# Substitutions in an antibody Fv against an ArnR1-like winged helix-turn-helix protein

The surface covered by this antibody Fv spans helices bearing both hydrophobic and charged side chains, neighbouring strands, and the polar loop between those strands. It belongs to an ArnR1-like winged helix-turn-helix domain-containing protein from Methanosarcinales. All structures and binding outcomes here come from prediction, not measurement.

Target sequence: MRDLIITSNRNYNGDILRKDRSRWEIVQDLLKVTKEEKKVKKTRIMQGAYLDWRNFQRYFVFLLEEGLIENCDSNCYEITKRGEELIRRLDQVDEILNRKV

Starting design: VH: EVQLQESGPSLVKPSQTLSLTCSVTGDSITNIRWSWIRKFPGNKLEYMGYISRKGDTSYHPSLKSRISITRDTSKNQYYLQLNSVTTEDTATYYCASNGWEVWGAGTTVTVSS VL: DIVLTQSPATLSVTPGDSVSLSCRASQSVDLMLHWYQQKSHESPRLLIKYTRKSNSGIPSRFSGSGSGTDFTLSINSVETEDFGMYFCQQLESSPLTFGGGTKLEIK

Predicted structure:
Amino acid sequence: MRDLIITSNRNYNGDILRKDRSRWEIVQDLLKVTKEEKKVKKTRIMQGAYLDWRNFQRYFVFLLEEGLIENCDSNCYEITKRGEELIRRLDQVDEILNRKV
Amino acid sequence: EVQLQESGPSLVKPSQTLSLTCSVTGDSITNIRWSWIRKFPGNKLEYMGYISRKGDTSYHPSLKSRISITRDTSKNQYYLQLNSVTTEDTATYYCASNGWEVWGAGTTVTVSS
Amino acid sequence: DIVLTQSPATLSVTPGDSVSLSCRASQSVDLMLHWYQQKSHESPRLLIKYTRKSNSGIPSRFSGSGSGTDFTLSINSVETEDFGMYFCQQLESSPLTFGGGTKLEIK
Repeated sequence: MRDLIITSNRNYNGDILRKDRSRWEIVQDLLKVTKEEKKVKKTRIMQGAYLDWRNFQRYFVFLLEEGLIENCDSNCYEITKRGEELIRRLDQVDEILNRKV
Repeated sequence: EVQLQESGPSLVKPSQTLSLTCSVTGDSITNIRWSWIRKFPGNKLEYMGYISRKGDTSYHPSLKSRISITRDTSKNQYYLQLNSVTTEDTATYYCASNGWEVWGAGTTVTVSS
Repeated sequence: DIVLTQSPATLSVTPGDSVSLSCRASQSVDLMLHWYQQKSHESPRLLIKYTRKSNSGIPSRFSGSGSGTDFTLSINSVETEDFGMYFCQQLESSPLTFGGGTKLEIK
């Protein structure tokens, strides 16, 4: 389905170019990728949230420090209950601020 | 606040099964992951394994054939079972929360005949 | 398995001294390294998360630095309650492993 996604943020090559995502929008994207992939490698989380390595590192450490994600095995990460709750609350904030429906 | 307390026998004979309980208060054991760690004489720490919030387990490869970590969500407890123990399993056993921010007080288990 | 080598094995100091404890990993663990304190007859206490982030309630005299394979725990002006064992732990690769420890003792 082509009428539901955030593709407006991509250039001709399909890359995300929006440097001006808020920090919480980036956190939301990272958590959603981790939730959808279940047990996911570090690089997959970075790629799925359209971050370069430098920006990703800071957010990734933050997610671990706050208990929003946790490591499972070698290069394996999954979302926590606290991370799922944060997604829910951020979606509620987005809904309030983006009242277009 | 989260608190953990280990319980179980202090003496186990070789070849028997070591069984320990970690009782958790202040949070539900289904909310985060929980680990077992042991400290040998001589201050060597060994991560043994965990049980995830969804009930999946992961074990240290050297213990995988003899270790089992389980839980009882109605009692808010999780358990360590270590089969076929030897004197080399003599250690202080700790349970710990994810991130290892909260540890139990530890229980010393001696394996001796 | 990733081996963590801590040095020195024992460090004798006078209260008020500033000290540095070393932890070296056999391969890169990025920033995925914790520091613990364990006093006699107590459980381990998490001091520093992810190389440099102080855990809640930890005195500011404790700090961590490093990355990759070389890590340092620094204690500015050691206090009498700081004596005990210090362990590093890596969280990058399974199985998760601990260093052999450094004993901080009174001179």

Binder residues are marked HC (heavy chain) or LC (light chain), and unmarked residues are the target's. Numbering is sequential along each chain and follows no antibody scheme.

At the start, the HC meets the strands and the helix carrying Lys81 and Glu84. The LC lies against Leu64, Glu65, Asp73 and Ser74, and forms salt bridges with Lys42.

## Step 1: LC Met32 to Gly

Changing LC Met32 to Gly is expected to reduce affinity. The methionine rests against Leu64, whereas the variant cannot be placed reliably on the target. Glycine has no side chain, so it may leave a gap or loosen CDR-L1.

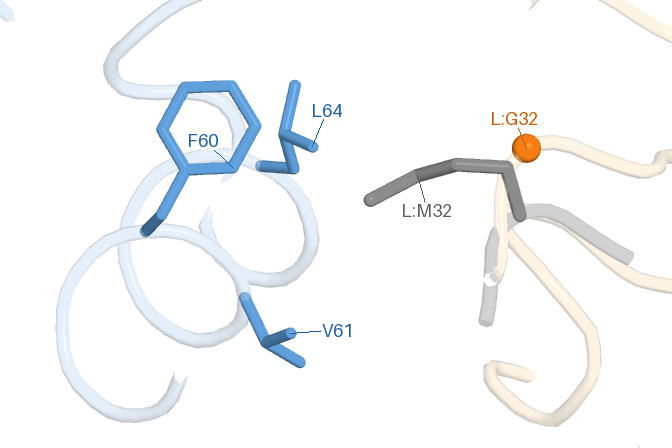
LC Met32 to Gly near Phe60, Val61 and Leu64, with the old side chain in gray, the new residue in orange and target residues in blue. Each close-up shows one of several predicted models, with close polar atoms joined by dashes; only those that persist from model to model count as bonds in the text.

## Step 2: HC Asn98 to Arg, LC Tyr50 to Phe, LC Leu91 to Phe

With HC Asn98 to Arg, LC Tyr50 to Phe and LC Leu91 to Phe, predicted binding is weaker. Beforehand, LC Tyr50 lies against Leu64 and Glu65, while HC Asn98 grazes Glu70 and LC Leu91 grazes Asn71. The variant's placement is uncertain, and the effects of added bulk and a lost hydroxyl cannot be separated.

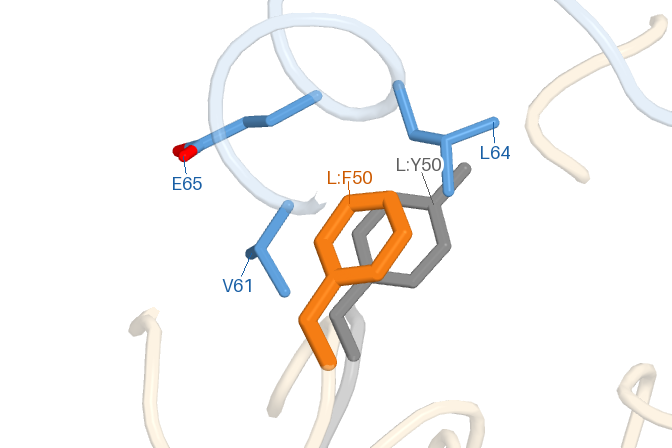
LC Tyr50 to Phe beside Val61, Leu64 and Glu65.

## Step 3: LC Asp30 to Val, LC Leu31 to Asp, LC Lys53 to Glu

Combining LC Asp30 to Val, LC Leu31 to Asp and LC Lys53 to Glu makes predicted affinity much lower. The original residues respectively pair with Lys42, brush Val61 and lie against Glu65. No dependable pose emerges, but a lost salt bridge, a charge beside hydrophobic Val61 and repulsion from Glu65 are all plausible costs.

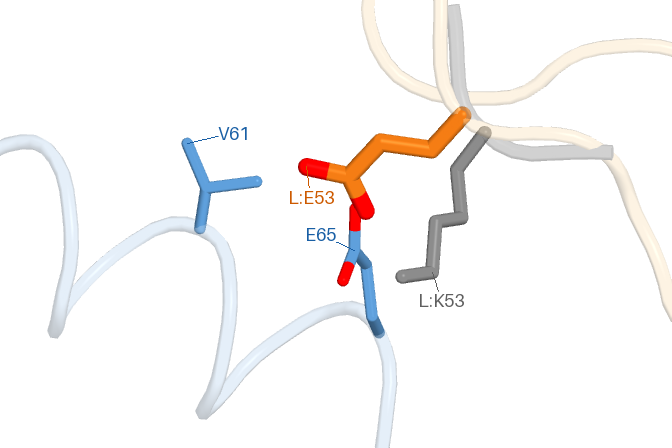
LC Lys53 to Glu near Val61 and Glu65, with the variant superimposed on the earlier design's pose.

## Step 4: HC Arg53 to Asn, LC Glu92 to Val, LC Ser94 to Tyr

The variant with HC Arg53 to Asn, LC Glu92 to Val and LC Ser94 to Tyr is expected to be a weaker binder. HC Arg53 hydrogen-bonds to the Ile79 backbone, lies along Thr80 and Lys81, and pairs with Glu84. LC Glu92 pairs with Lys42, and LC Ser94 sits against Asp73 and Ser74. The new contacts are unresolved, though lost charges or crowding at the loop could contribute.

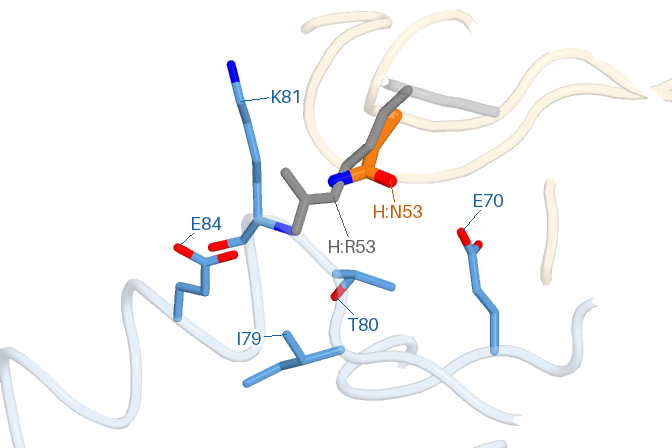
HC Arg53 to Asn with Glu70, Ile79, Thr80, Lys81 and Glu84.

## Step 5: HC Asn31 to Ile, HC Arg53 to Tyr

Pairing HC Asn31 to Ile with HC Arg53 to Tyr reduces predicted binding. Isoleucine cannot reproduce the asparagine's hydrogen bond to Lys81, nor tyrosine the arginine's salt bridge to Glu84. Either loss may matter, but the modelled complex is too uncertain to tell.

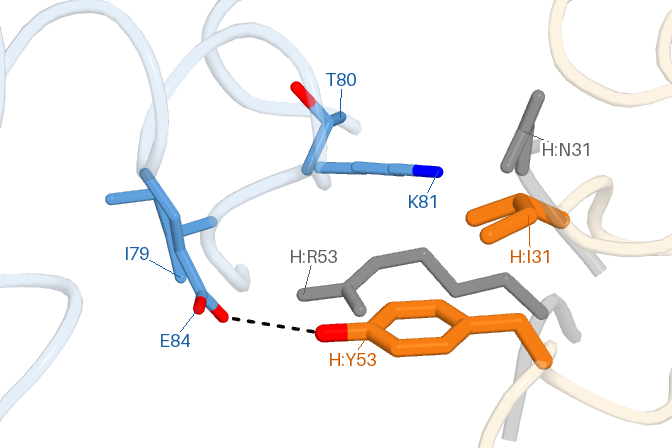
HC Arg53 to Tyr and HC Asn31 to Ile near Ile79, Thr80, Lys81 and Glu84.

## Step 6: HC Ile32 to His

HC Ile32 to His, made in the still unaltered starting design, is expected to enhance affinity and is carried forward. Neither side chain touches the target consistently. Elsewhere, LC Ser93 and the backbone of LC Ser94 gain hydrogen bonds to Ser74. The effect is presumably indirect, perhaps through the shape of CDR-H1 and the seating of the Fv.

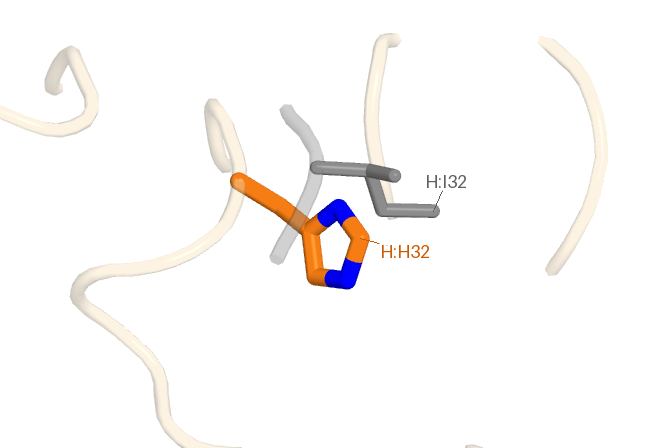
HC Ile32 to His, with no target residue close enough to be drawn.

## Step 7: HC Tyr50 to Phe

After HC Tyr50 to Phe, predicted affinity is lower than for the best design so far. Both rings rest on Cys72. LC Lys49 loses a hydrogen bond to the Glu65 backbone, while LC Glu92 regains a salt bridge to Lys42. The tyrosine's initial hydrogen bond to the Cys72 backbone is already absent before this substitution, so the local contacts do not explain the decline.

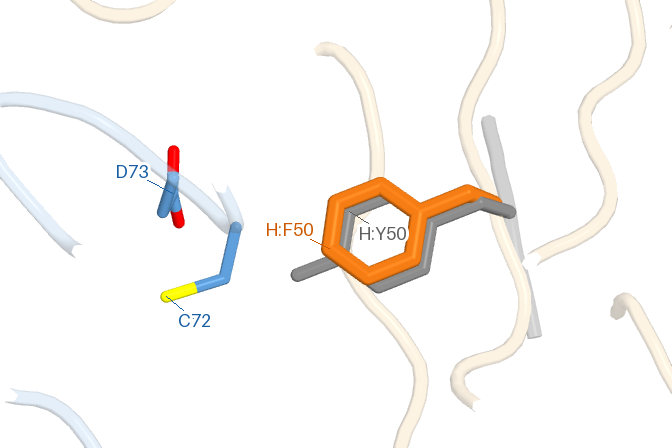
HC Tyr50 to Phe beside Cys72 and Asp73.

## Step 8: LC Tyr50 to His, LC Arg52 to His, LC Leu91 to Met

Together, LC Tyr50 to His, LC Arg52 to His and LC Leu91 to Met make predicted binding far weaker. LC Tyr50 covers Leu64 and Glu65, whereas LC Arg52 has no lasting contact and LC Leu91 only skims Asn71. A smaller, more polar ring may cover the helix poorly, although the variant has no reliable pose and no substitution is isolated.

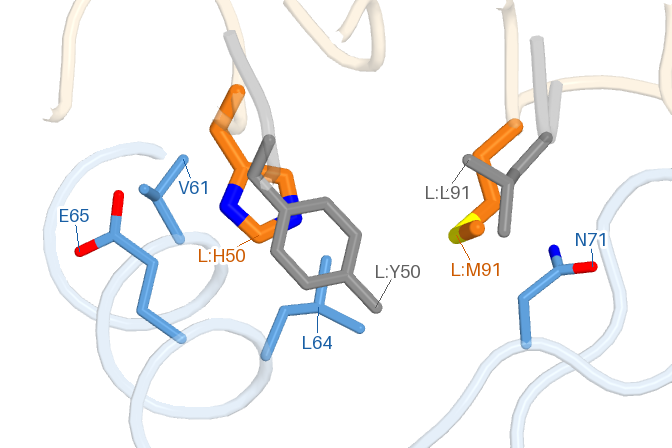
LC Tyr50 to His and LC Leu91 to Met with Val61, Leu64, Glu65 and Asn71.

## Step 9: HC Ser52 to Asn

HC Ser52 to Asn leaves predicted binding essentially unchanged. Serine makes no stable contact, and the longer asparagine only just reaches Glu78, apparently too lightly to matter. The best design so far stays as it is.

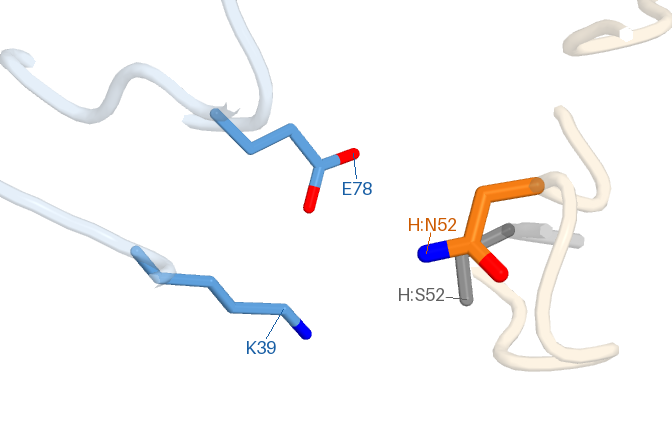
HC Ser52 to Asn near Lys39 and Glu78.

## Step 10: HC Ser28 to Leu, LC Leu31 to Phe, LC Glu92 to Arg

With HC Ser28 to Leu, LC Leu31 to Phe and LC Glu92 to Arg, the Fv is expected to be a stronger binder, and all three are kept. Where LC Leu31 merely brushes Val61, the phenylalanine spreads across Phe60, Val61 and Leu64, a hydrophobic patch suited to a broad ring. HC position 28 remains without steady contact, LC position 92 still skims Ser74 and Asn75, and LC Ser93 loses its hydrogen bond to Ser74. The new packing is a plausible explanation, but the gain belongs to the set.

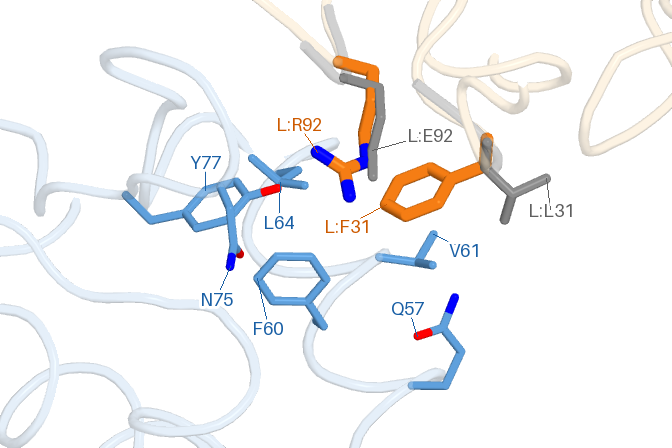
LC Leu31 to Phe and LC Glu92 to Arg with Gln57, Phe60, Val61, Leu64, Asn75 and Tyr77.

## Step 11: LC Ser93 to Lys

For LC Ser93 to Lys, predicted affinity is about the same, and serine stays. Both residues only graze Ser74, and the added charge finds no partner on the target.

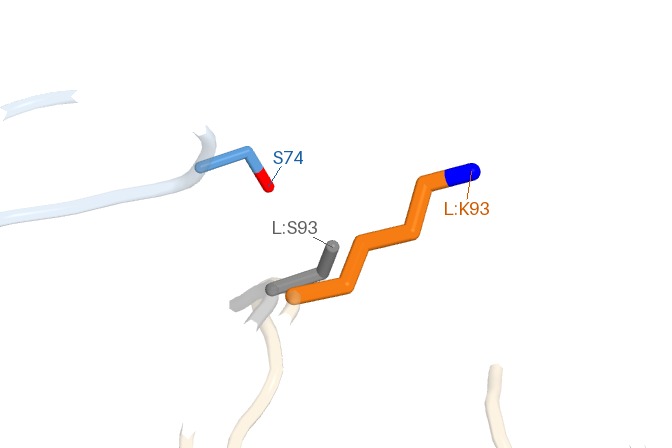
LC Ser93 to Lys beside Ser74.

## Step 12: HC Asn31 to Asp, LC Met32 to Leu, LC Ser93 to Lys

HC Asn31 to Asp, LC Met32 to Leu and LC Ser93 to Lys jointly leave predicted binding about level and are not adopted. The aspartate adds a salt bridge to Lys81, but HC Arg53 stops packing against that lysine. The leucine trades methionine's packing against Leu64 and Asn71 for glancing contact with Leu64 and Tyr77, while LC Lys93 remains marginal. Gains and losses may cancel, or each may be small.

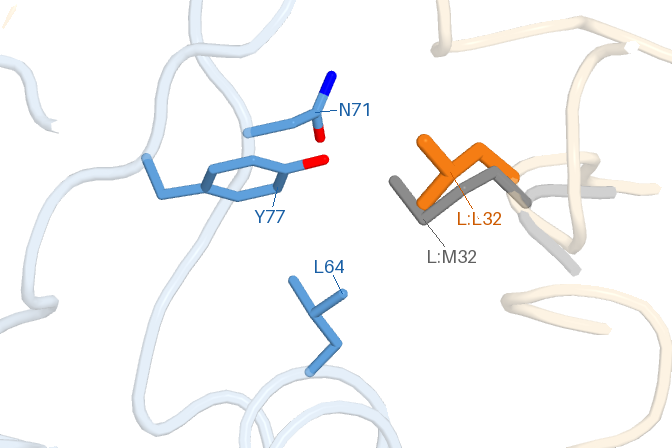
LC Met32 to Leu near Leu64, Asn71 and Tyr77.

## Step 13: HC Arg33 to His, LC Phe31 to Thr

Introducing HC Arg33 to His with LC Phe31 to Thr is expected to reduce affinity sharply. The arginine lies against Glu70, forms a salt bridge with it and hydrogen-bonds to the Asn71 backbone. Histidine engages Glu78 instead, and threonine has no steady hold on the hydrophobic patch.

The pose also shifts. Contacts appear with Lys38, Asn71 and Ser74, but HC Arg53 loses its packing against Thr80 and Lys81, and LC Demands on Lys42 through Asp30's salt bridge lapse. Removing an anchor from each chain probably unsettles the whole interface.

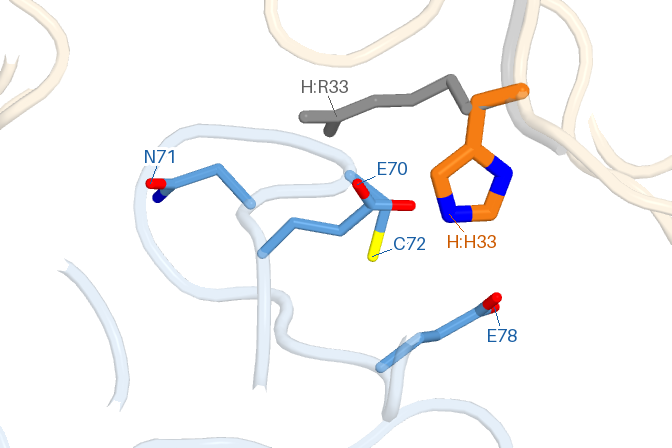
HC Arg33 to His with Glu70, Asn71, Cys72 and Glu78, the earlier binder superimposed on the new pose.

## Step 14: HC Arg33 to Asn, LC Lys53 to Arg

With HC Arg33 to Asn and LC Lys53 to Arg, predicted binding is reduced. LC Arg53 preserves the lysine's packing against Glu65 and salt bridge to Glu66. HC Asn33 hydrogen-bonds to Glu70 but lacks the salt bridge and the bond to Asn71. Despite new polar contacts elsewhere with Lys81, Lys39 and Asn71, the HC Arg53 packing and LC Asp30 salt bridge are lost again. This recurrence suggests that a long, positive side chain at HC position 33 helps seat the Fv.

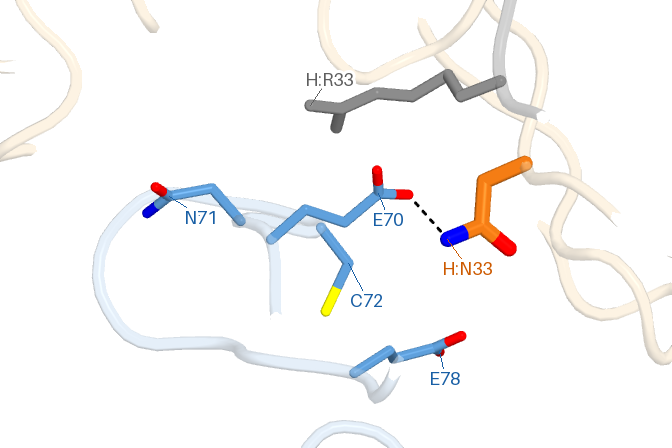
HC Arg33 to Asn near Glu70, Asn71, Cys72 and Glu78.

## Step 15: HC Arg53 to Phe, LC Arg92 to Asn

Changing HC Arg53 to Phe and LC Arg92 to Asn has little effect on predicted affinity, and both arginines stay. Phenylalanine gives up the hydrogen bond to Ile79 and the salt bridge, yet lies along Thr80, Lys81 and Glu84. LC Asn92 only brushes Asn75. Packing may compensate for the polar contacts, so the decline with tyrosine in step 5 cannot simply be blamed on an aromatic ring or lost charge.

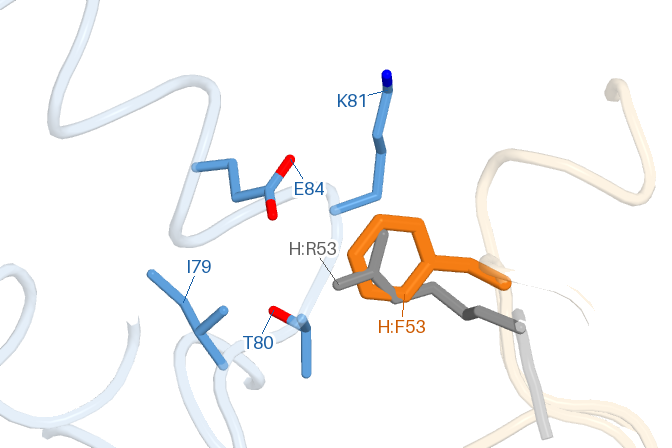
HC Arg53 to Phe beside Ile79, Thr80, Lys81 and Glu84.

## Step 16: HC Ser52 to Asn, LC Leu96 to Trp

When HC Ser52 to Asn accompanies LC Leu96 to Trp, predicted binding is improved, and both are carried forward. The leucine scarcely reaches Asn71, whereas tryptophan lies across Asn71, Cys72 and Asp73 and hydrogen-bonds to the Asp73 backbone. LC Ser94 gains a backbone-to-backbone hydrogen bond with Asp73, and HC Asn52 bonds to Glu78. Since the asparagine alone is neutral in step 9, the large indole with its NH donor probably contributes more, although the surrounding design now differs.

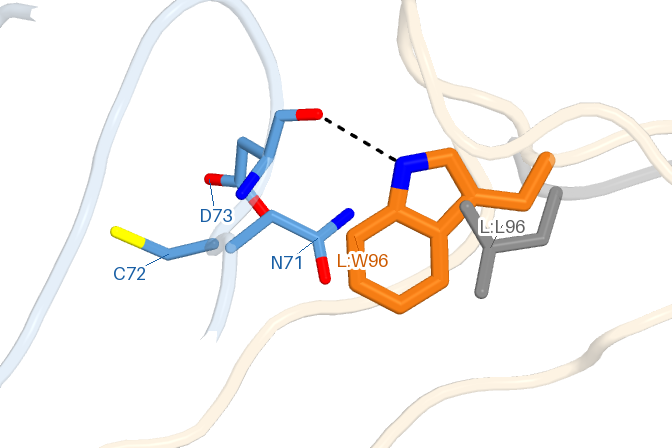
LC Leu96 to Trp with Asn71, Cys72 and Asp73.

## Step 17: HC Asn31 to Asp, LC Arg52 to Lys

Following HC Asn31 to Asp and LC Arg52 to Lys, predicted binding is effectively unchanged, and neither is kept. The aspartate again adds a salt bridge to Lys81, while LC position 52 still has no persistent contact. The cost of shedding water from the charges may offset their attraction.

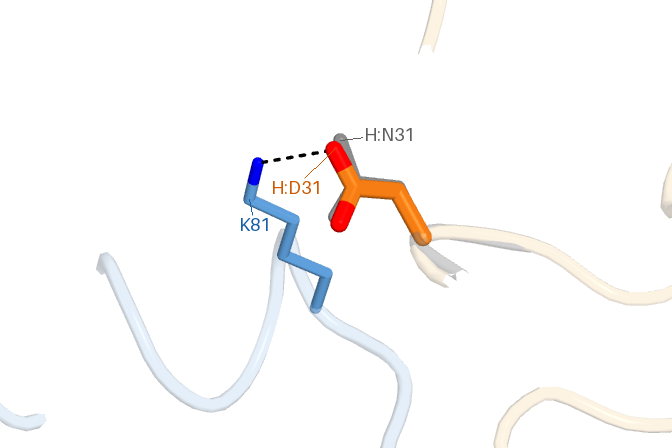
HC Asn31 to Asp beside Lys81.

## Step 18: LC Met32 to Gln

LC Met32 to Gln gives similar predicted affinity, so methionine remains. Glutamine exchanges packing against Leu64 and Asn71 for a hydrogen bond to Tyr77. HC Tyr50 regains its bond to the Cys72 backbone, while LC Ser94 loses its backbone bond with Asp73. Taken with the glycine and leucine variants, this suggests that side-chain bulk matters more here than polarity.

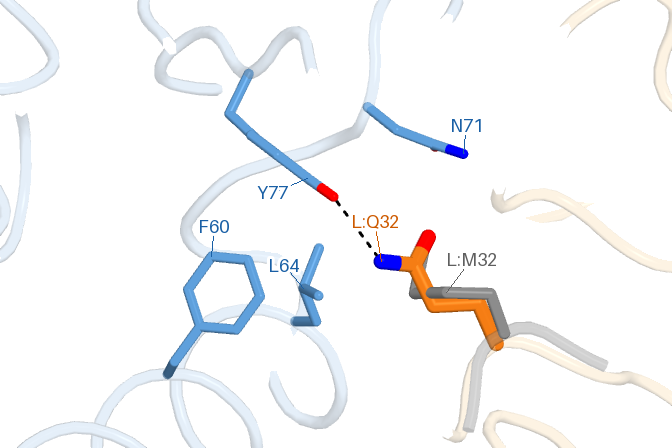
LC Met32 to Gln near Phe60, Leu64, Asn71 and Tyr77.

## The retained substitutions and what the target favors

The best design overall comes from step 16 and is expected to be a much stronger binder than the start. It carries HC Ser28 to Leu, HC Ile32 to His, HC Ser52 to Asn, LC Leu31 to Phe, LC Glu92 to Arg and LC Leu96 to Trp.

Final design: VH: EVQLQESGPSLVKPSQTLSLTCSVTGDLITNHRWSWIRKFPGNKLEYMGYINRKGDTSYHPSLKSRISITRDTSKNQYYLQLNSVTTEDTATYYCASNGWEVWGAGTTVTVSS VL: DIVLTQSPATLSVTPGDSVSLSCRASQSVDFMLHWYQQKSHESPRLLIKYTRKSNSGIPSRFSGSGSGTDFTLSINSVETEDFGMYFCQQLRSSPWTFGGGTKLEIK

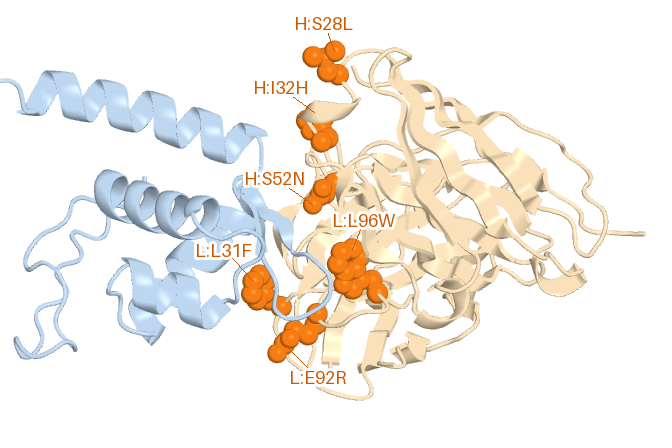
The whole final complex, with the target in pale blue, the binder in pale orange and side chains that differ from the start as orange spheres.

The predictions favor large aromatic residues at two sites: LC Phe31 on the patch of Phe60, Val61 and Leu64, and LC Trp96 along Asn71 to Asp73. They also favor complementary charges, with HC Arg33 at Glu70, LC Asp30 at Lys42 and a basic LC residue 53 near Glu65 and Glu66. LC Tyr50 covers the helix, and HC position 53 appears to need a side chain that can lie along Thr80 and Lys81. These preferences are inferred from combined substitutions, while single ones support HC His32, HC Tyr50 and a medium-sized side chain at LC position 32.

The predictions disfavor glycine at LC position 32, phenylalanine at HC position 50, and combinations that shorten HC Arg33, replace LC Tyr50 or place acids near Val61 and Glu65. Adding a salt bridge to Lys81 from HC position 31, or a positive charge at LC position 93, brings no evident predicted benefit.